# Nanobody recognition of a Sphingobacterium transporter-associated domain

The target is a transporter-associated domain-containing protein from Sphingobacterium sp. dk4302.

Target sequence: MYFDDVQIRQREDGSYVIDGSYQLDDFIELFKINLTEDDEDEIGNLTTVAGLVFLLLDHIPEEGEQVVYKNLEFEVLDMDGHRIDKLIVNVQNESSDETANID

Starting nanobody, numbered sequentially: QVQLQESGGGLVQAGGSLRLSCAASGRTSDILRVGWFRQAPGTEREFVAAIWWETGTTYYADSVKGRFTISIDKAKNTVYLQMNSLKPEDTAVYYCAANALIGRYRLKEYWGQGTQVTVSS

Backbone model:
């Protein structure tokens, strides 16, 4: 059986559409996000990806608002009342201790 | 805060090549990602290609893979779209767009005005 995760789907342009309720720990593992000790202090109590986006925006968003965290861009795709229903995520590739620079 | 200016569009025969430029000005150090999109009359705007400013990581729509190449010249704050093996179905207005920081975490999307590409059969 071929199956995309119902809460996450990759689009043709390489971006992902993600339910706001996607578990933050699973998201961090899936995208291999490197967290420092300070990052854990800041976001360690959050449970969902929407919760992270709310923290970064520090207000109830409108559709189309965008934030960046680490190597990820988030856009609020769909709101259900005051809840983020869906997000668009664009990912920049991450190498270990090296960032590719183009001068 | 960021202004984008496309250039390089025009009329070309099928099988030919064009190079589009997207010159960025203003607070260009805040740009994270630049993309090219296109829209033909009576259709929705569609993704063509994107490049991450820092890493040079690229993405392409399936319809252009192998024919188009996105690149960046950071010294000139300019993103290019090299379009080879052009087909009549590539005819569209091509737009560049940039996602750039406007705060610690917040981004804003900036768009150029578009440049017409017409591919004759």
């Amino acid at each position: 059986m071929y199956f995309d995760d119902v809460q996450i789907r990759q689009r043709e342009d390489g971006s992902y559409v993600i339910d706001g309720s996607y578990q933050l720990d699973d998201f961090i593992e899936l995208f291999k996000i490197n967290l420092t000790e300070d990052d854990e202090d800041e976001i360690g109590n959050l449970t969902t990806v929407a919760g992270l986006v709310f923290l970064l925006l520090d207000h109830i968003p409108e559709e189309g608002e965008q934030v960046v965290y680490k190597n990820l861009e988030f856009e609020v795709l769909d709101m259900d009342g005051h809840r983020i229903d869906k997000l668009i995520v664009n990912v920049q590739n991450e190498s270990s201790d090296e960032t590719a620079n183009i001068d | 805060q960021v202004q984008l200016q496309e250039s390089g569009g025009g009329l070309v025969q099928a099988g030919g090549s064009l190079r589009l430029s997207c010159a960025a000005s203003g607070r260009t150090s805040d740009i994270l990602r630049v993309g090219w999109f296109r829209q033909a009359p009576g259709t929705e705007r569609e993704f063509v290609a994107a490049i991450w400013w820092e890493t040079g990581t690229t993405y392409y729509a399936d319809s252009v893979k192998g024919r188009f190449t996105i690149s960046i010249d950071k010294a000139k704050n300019t993103v290019y779209l090299q379009m080879n093996s052009l087909k009549p179905e590539d005819t569209a207005v091509y737009y560049c767009a940039a996602n750039a920081l406007i705060g610690r975490y917040r981004l804003k999307e900036y768009w150029g005005q578009g440049t017409q590409v017409t591919v004759s059969s």

All structures and effects described here are computed predictions without experimental confirmation.

## 1. T55->S, L101->F

T55->S and L101->F on the binder: predicted binding falls far below the starting design's. In CDR2, T55 packs and hydrogen-bonds with target Q92, while L101 in CDR3 grazes target V68. Serine removes a methyl group and phenylalanine adds bulk. The mutant has no reliable pose, and both mutations are discarded.

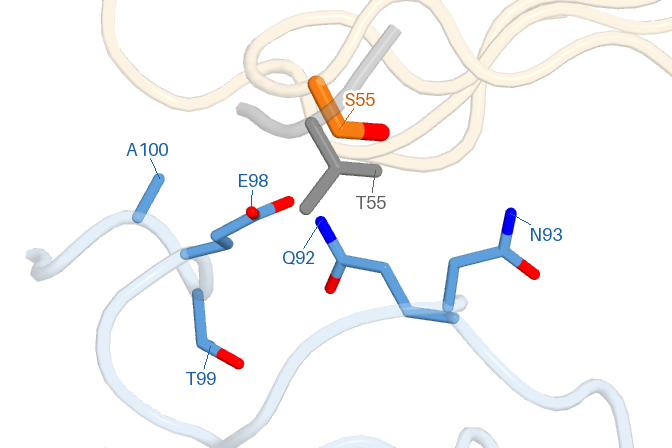
T55->S near target Q92 and N93, with the old side chain gray, the new one orange and target residues blue. Dashes in these pictures mark polar contacts in a single prediction; some don't hold up in repeat predictions, and the text doesn't count them.

## 2. R33->A, T57->E, Y59->H

R33->A, T57->E and Y59->H are predicted to be strongly affinity-reducing. Alanine removes CDR1's salt bridge to target E73. In CDR2, glutamate adds charge beside target N93, and histidine shrinks a ring lying against target D13 and G14. Any could contribute to the loss of a dependable pose.

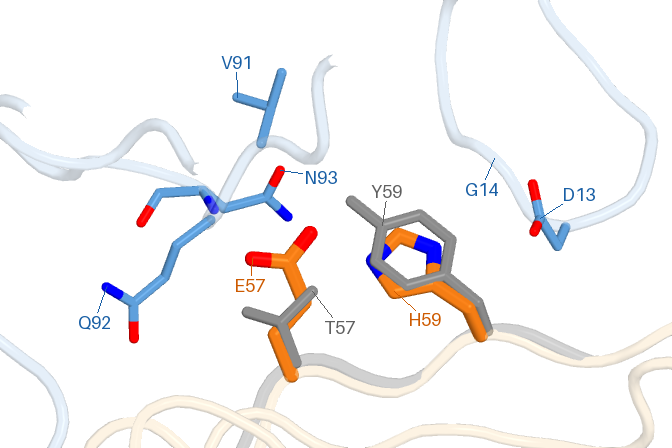
Y59->H and T57->E on the earlier pose, near target D13, G14 and N93.

## 3. L32->N, Y59->N, L107->I

The L32->N, Y59->N, L107->I mutant shows improved predicted binding. In CDR1, position 32 trades packing against target V68 for a hydrogen bond to E73, a natural partner for an amide. N59 bonds to the target backbone at D13 instead of V91. I107 preserves leucine's CDR3 contacts, though framework D62 loses a hydrogen bond to target E12.

The new polar contacts may explain the gain, but no mutation is isolated. All three carry forward into the best design so far.

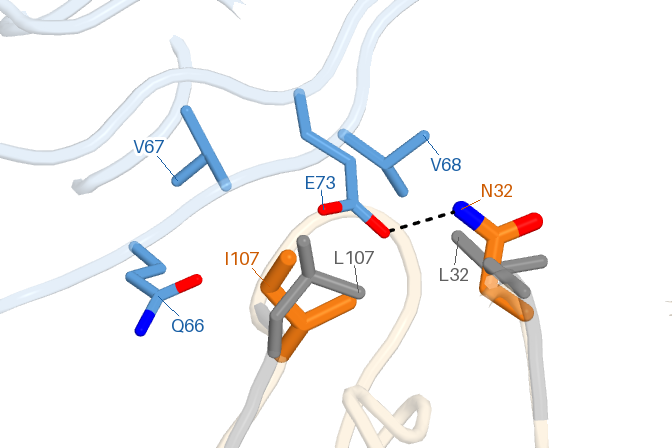
L107->I and L32->N beside target Q66, V67, V68 and E73.

## 4. Y105->F, R106->N

Y105->F and R106->N in CDR3: predicted binding drops sharply against the best design so far. Binder Y105 rests against target L56 and Y69 and pairs its backbone with V68, while R106 only brushes the surface around L57. Those contacts do not explain why removing a hydroxyl and a charge leaves no convincing pose.

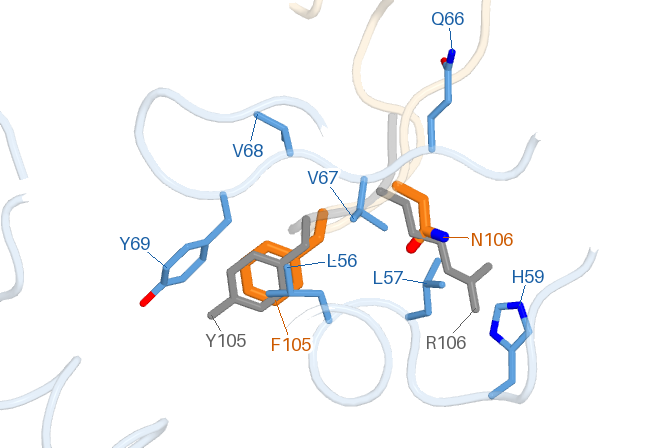
Y105->F and R106->N near target L56, L57, V68 and Y69.

## 5. T55->G, Y105->Q, I107->E

Together, T55->G, Y105->Q and I107->E greatly lower predicted affinity, and the pose becomes uncertain. Glycine cannot supply threonine's bond to target Q92, and glutamine removes the ring from target L56. Glutamate puts a charge against target V67 and V68, close to acidic E73, which is plausibly costly.

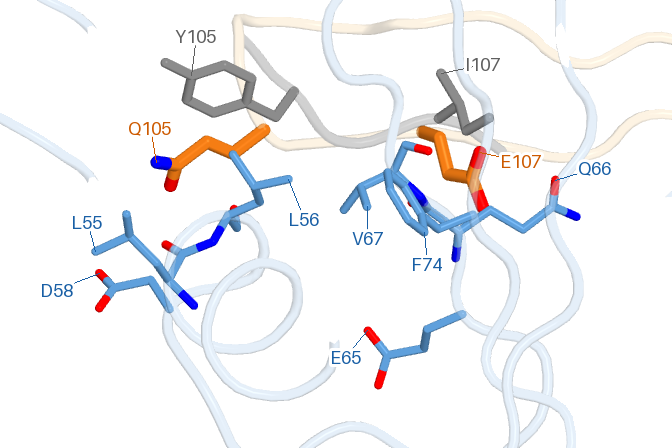
I107->E and Y105->Q on the earlier pose, near target L56, Q66 and V67.

## 6. T58->H, L101->Y, R106->D

The T58->H, L101->Y, R106->D mutant shows much weaker predicted binding, with no trustworthy pose. Binder T58, in CDR2, makes no steady contact, and the other two touch the target only lightly. Reversing a positive charge near this acidic target may matter, but the contacts offer little explanation.

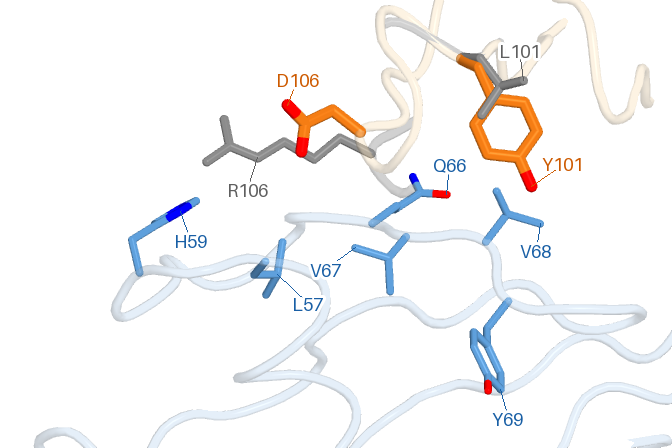
L101->Y and R106->D on the earlier pose, near target L57, H59 and V68.

## 7. N32->Y, N59->Y, I107->L

N32->Y, N59->Y and I107->L on the binder: predicted binding is far down, and no clear pose emerges. Two mutations restore starting residues, so only position 32 distinguishes this mutant from the starting design, which has a defined pose. Tyrosine may be too large for the space by target V68 and E73.

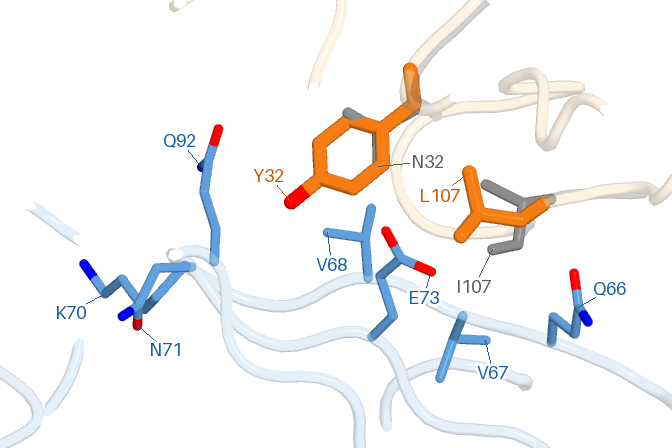
I107->L and N32->Y near target V67, V68, N71 and E73.

## 8. N99->F, Y105->S, R106->Y

N99->F, Y105->S and R106->Y, all in CDR3, are predicted to reduce affinity severely. Phenylalanine cannot reproduce N99's hydrogen bonds to target Q66 and E73, serine is too small to cover L56 and Y69, and tyrosine removes a charge. Without a reliable pose, their contributions remain unresolved.

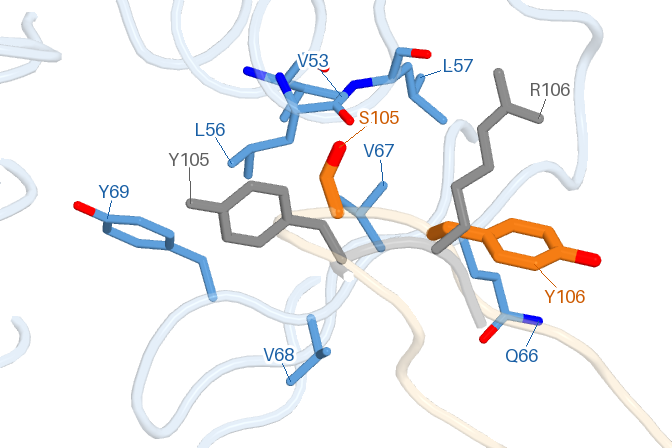
Y105->S and R106->Y on the earlier pose, near target L56, L57 and Y69.

## 9. T57->L, I107->Y

The T57->L, I107->Y mutant shows greatly reduced predicted binding and an uncertain pose. Binder T57 only skims target Q92 and N93, whereas I107 sits against the target strand from Q66 to V68. A large ring there could disrupt the backbone hydrogen bond to Q66.

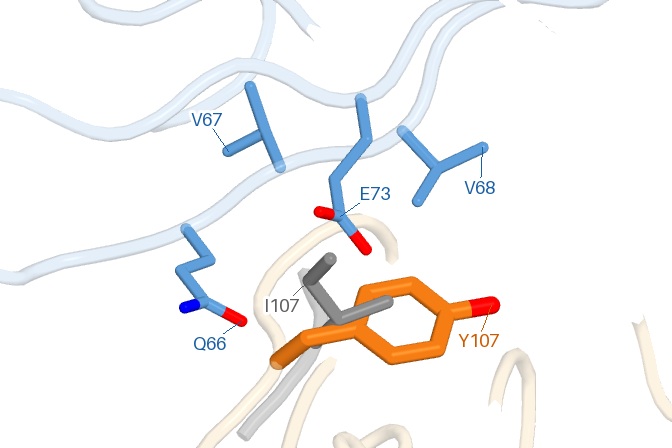
I107->Y beside target Q66, V67, V68 and E73.

## 10. N32->E, T55->L

N32->E and T55->L on the binder: predicted binding is far down, and the nanobody docks differently. The side-chain bonds to target E73 and Q92 give way to an E32 salt bridge with target R9 and L55 packing against target Y16, L30 and F31. Repulsion from E73 may encourage the move. Plausible new contacts need not make a better interface.

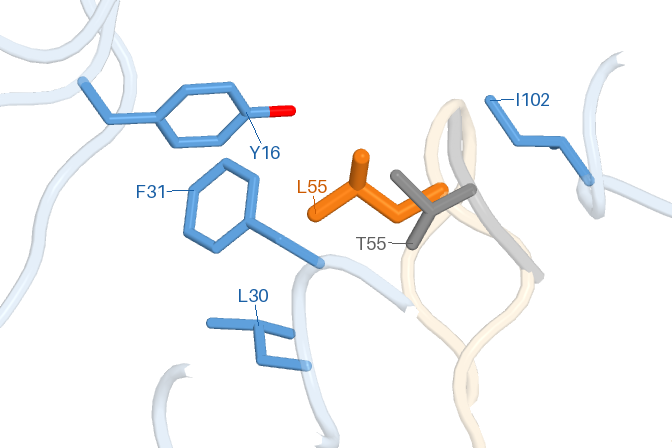
T55->L near target Y16, L30 and F31, with the old binder laid onto the new pose.

## 11. R33->Y, E109->R

R33->Y with E109->R is predicted to be strongly affinity-reducing, leaving no dependable pose. Tyrosine cannot form R33's salt bridge with target E73. The added arginine, at a CDR3 position just grazing target Q66, does not compensate, suggesting that the placement of a charge matters.

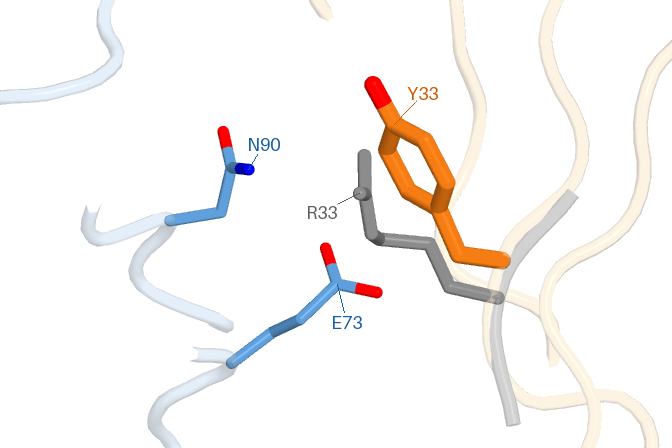
R33->Y beside target E73 and N90.

## 12. W52->N, G56->E, E109->Q

The W52->N, G56->E, E109->Q mutant shows far poorer predicted binding and no settled pose. In CDR2, W52 spans target E73 and N90 through Q92, a surface asparagine cannot cover. Binder G56 and E109 make little or no contact, so the lost ring is the likeliest cause.

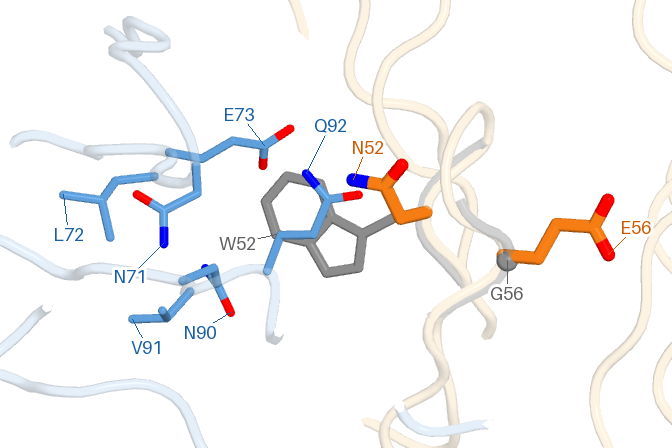
W52->N and G56->E on the earlier pose, near target E73, N90, V91 and Q92.

## 13. Y105->R, R106->K

Y105->R and R106->K on the binder: predicted binding falls steeply. R105 retains the backbone bond to target V68 and the packing against L56, and gains a salt bridge to E42, but loses Y69. K106 packs against target L57. An exposed salt bridge may be a poor exchange for aromatic packing, although lysine could share responsibility.

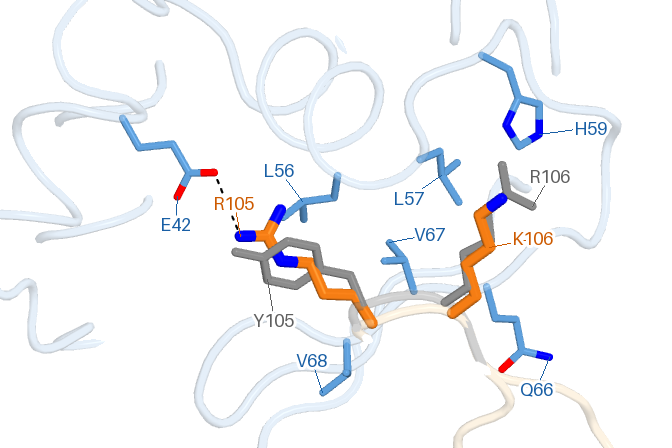
Y105->R and R106->K near target E42, L56 and L57.

## 14. N32->F, I107->L

N32->F with I107->L is predicted to cut affinity sharply, and the pose is unreliable. Leucine at 107 is accommodated in the starting design, so suspicion falls on phenylalanine. It cannot hydrogen-bond to target E73 and, like tyrosine, may crowd position 32.

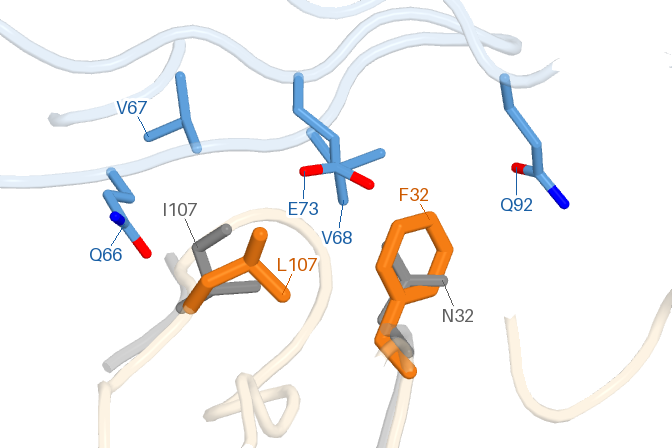
I107->L and N32->F near target V67, V68 and E73.

## 15. R33->K, T57->R

The R33->K, T57->R mutant shows much reduced predicted binding, without a credible pose. Lysine keeps the charge but may lack arginine's reach and flat shape for engaging target E73 and N90. Alternatively, the long arginine at 57 may fit poorly beside target Q92 and N93.

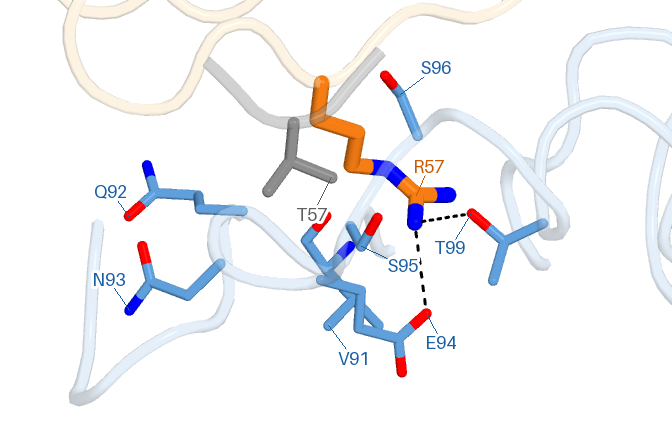
T57->R near target Q92, N93 and S96.

## 16. Y105->W, I107->L

Y105->W and I107->L on the binder: predicted binding is up on the best design so far. W105 keeps tyrosine's contacts with target L56, V68 and Y69, perhaps covering them more fully. L107 holds the Q66 to V68 strand, although it and binder N99 stop packing against target E73.

Elsewhere, binder W52 gains target L72, while framework D62 packs against target E12 and framework K65 bonds to its backbone. Both mutations carry forward, with the credit undivided.

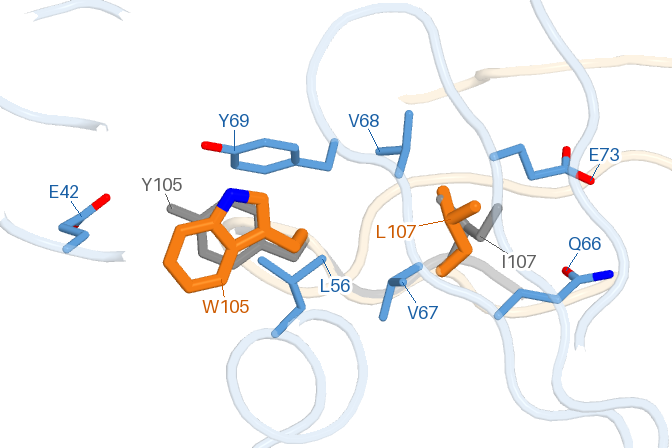
Y105->W and I107->L near target L56, Q66, V68 and Y69.

## 17. W52->F, N59->Y, W105->Y

W52->F, N59->Y and W105->Y are predicted to be strongly affinity-reducing. F52 loses target L72 and N90, and binder R33 keeps its salt bridge but loses its packing. Y59 bonds to the target backbone at V91 instead of D13, and Y105 keeps tryptophan's partners. Binder T55 and T57 gain backbone contacts at target Q92. The smaller ring at 52 may loosen the interface, though the two reversions could also contribute.

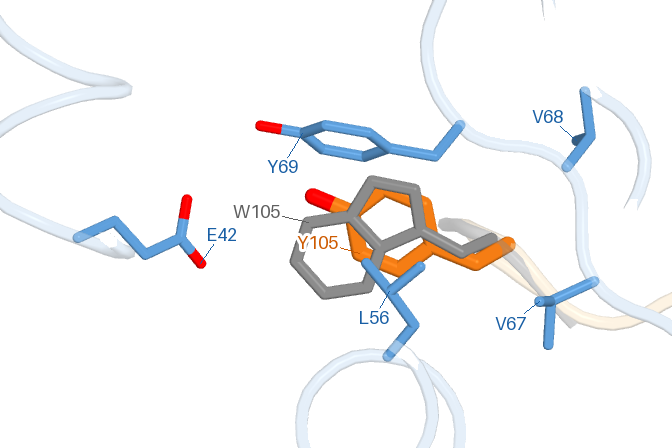
W105->Y near target L56, V68 and Y69.

## What the target wants from a binder

The best design overall is mutant 16, which carries L32->N, Y59->N and Y105->W. Its interface is confidently modelled, and its predicted binding far exceeds the starting design's.

Final sequence: QVQLQESGGGLVQAGGSLRLSCAASGRTSDINRVGWFRQAPGTEREFVAAIWWETGTTNYADSVKGRFTISIDKAKNTVYLQMNSLKPEDTAVYYCAANALIGRWRLKEYWGQGTQVTVSS

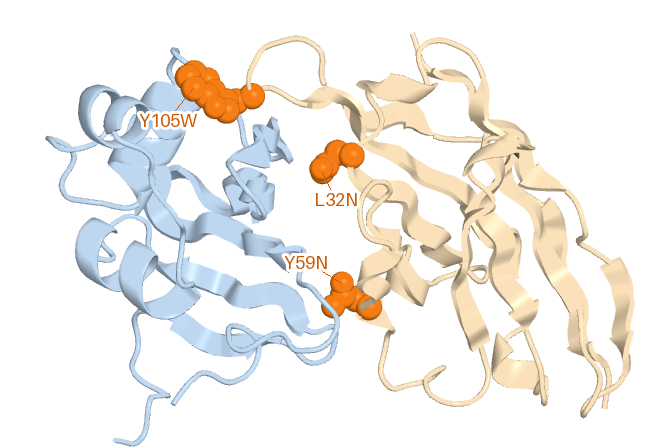
The final complex, with the target pale blue, the binder pale orange and side chains that differ from the start as orange spheres.

The predictions favor a CDR3 that pairs its backbone with target Q66 and V68, using tryptophan at 105 to cover target L56 and Y69 and leucine or isoleucine at 107. Around target E73 they favor hydrogen-bond donors: binder N32, N99 and the positively charged R33.

In CDR2, they favor a broad W52 across target L72, E73 and N90 through Q92, small polar threonines at 55 and 57, and N59 facing the target's D13 backbone. Binder R104, paired with target E42, and R106, against target L57, add peripheral contacts.

The predictions argue against aromatic or acidic residues at 32, replacing R33, shrinking W52, nonaromatic residues at 105, and charge or rings at 107. Since every mutant combines mutations, these preferences for individual positions remain inferences.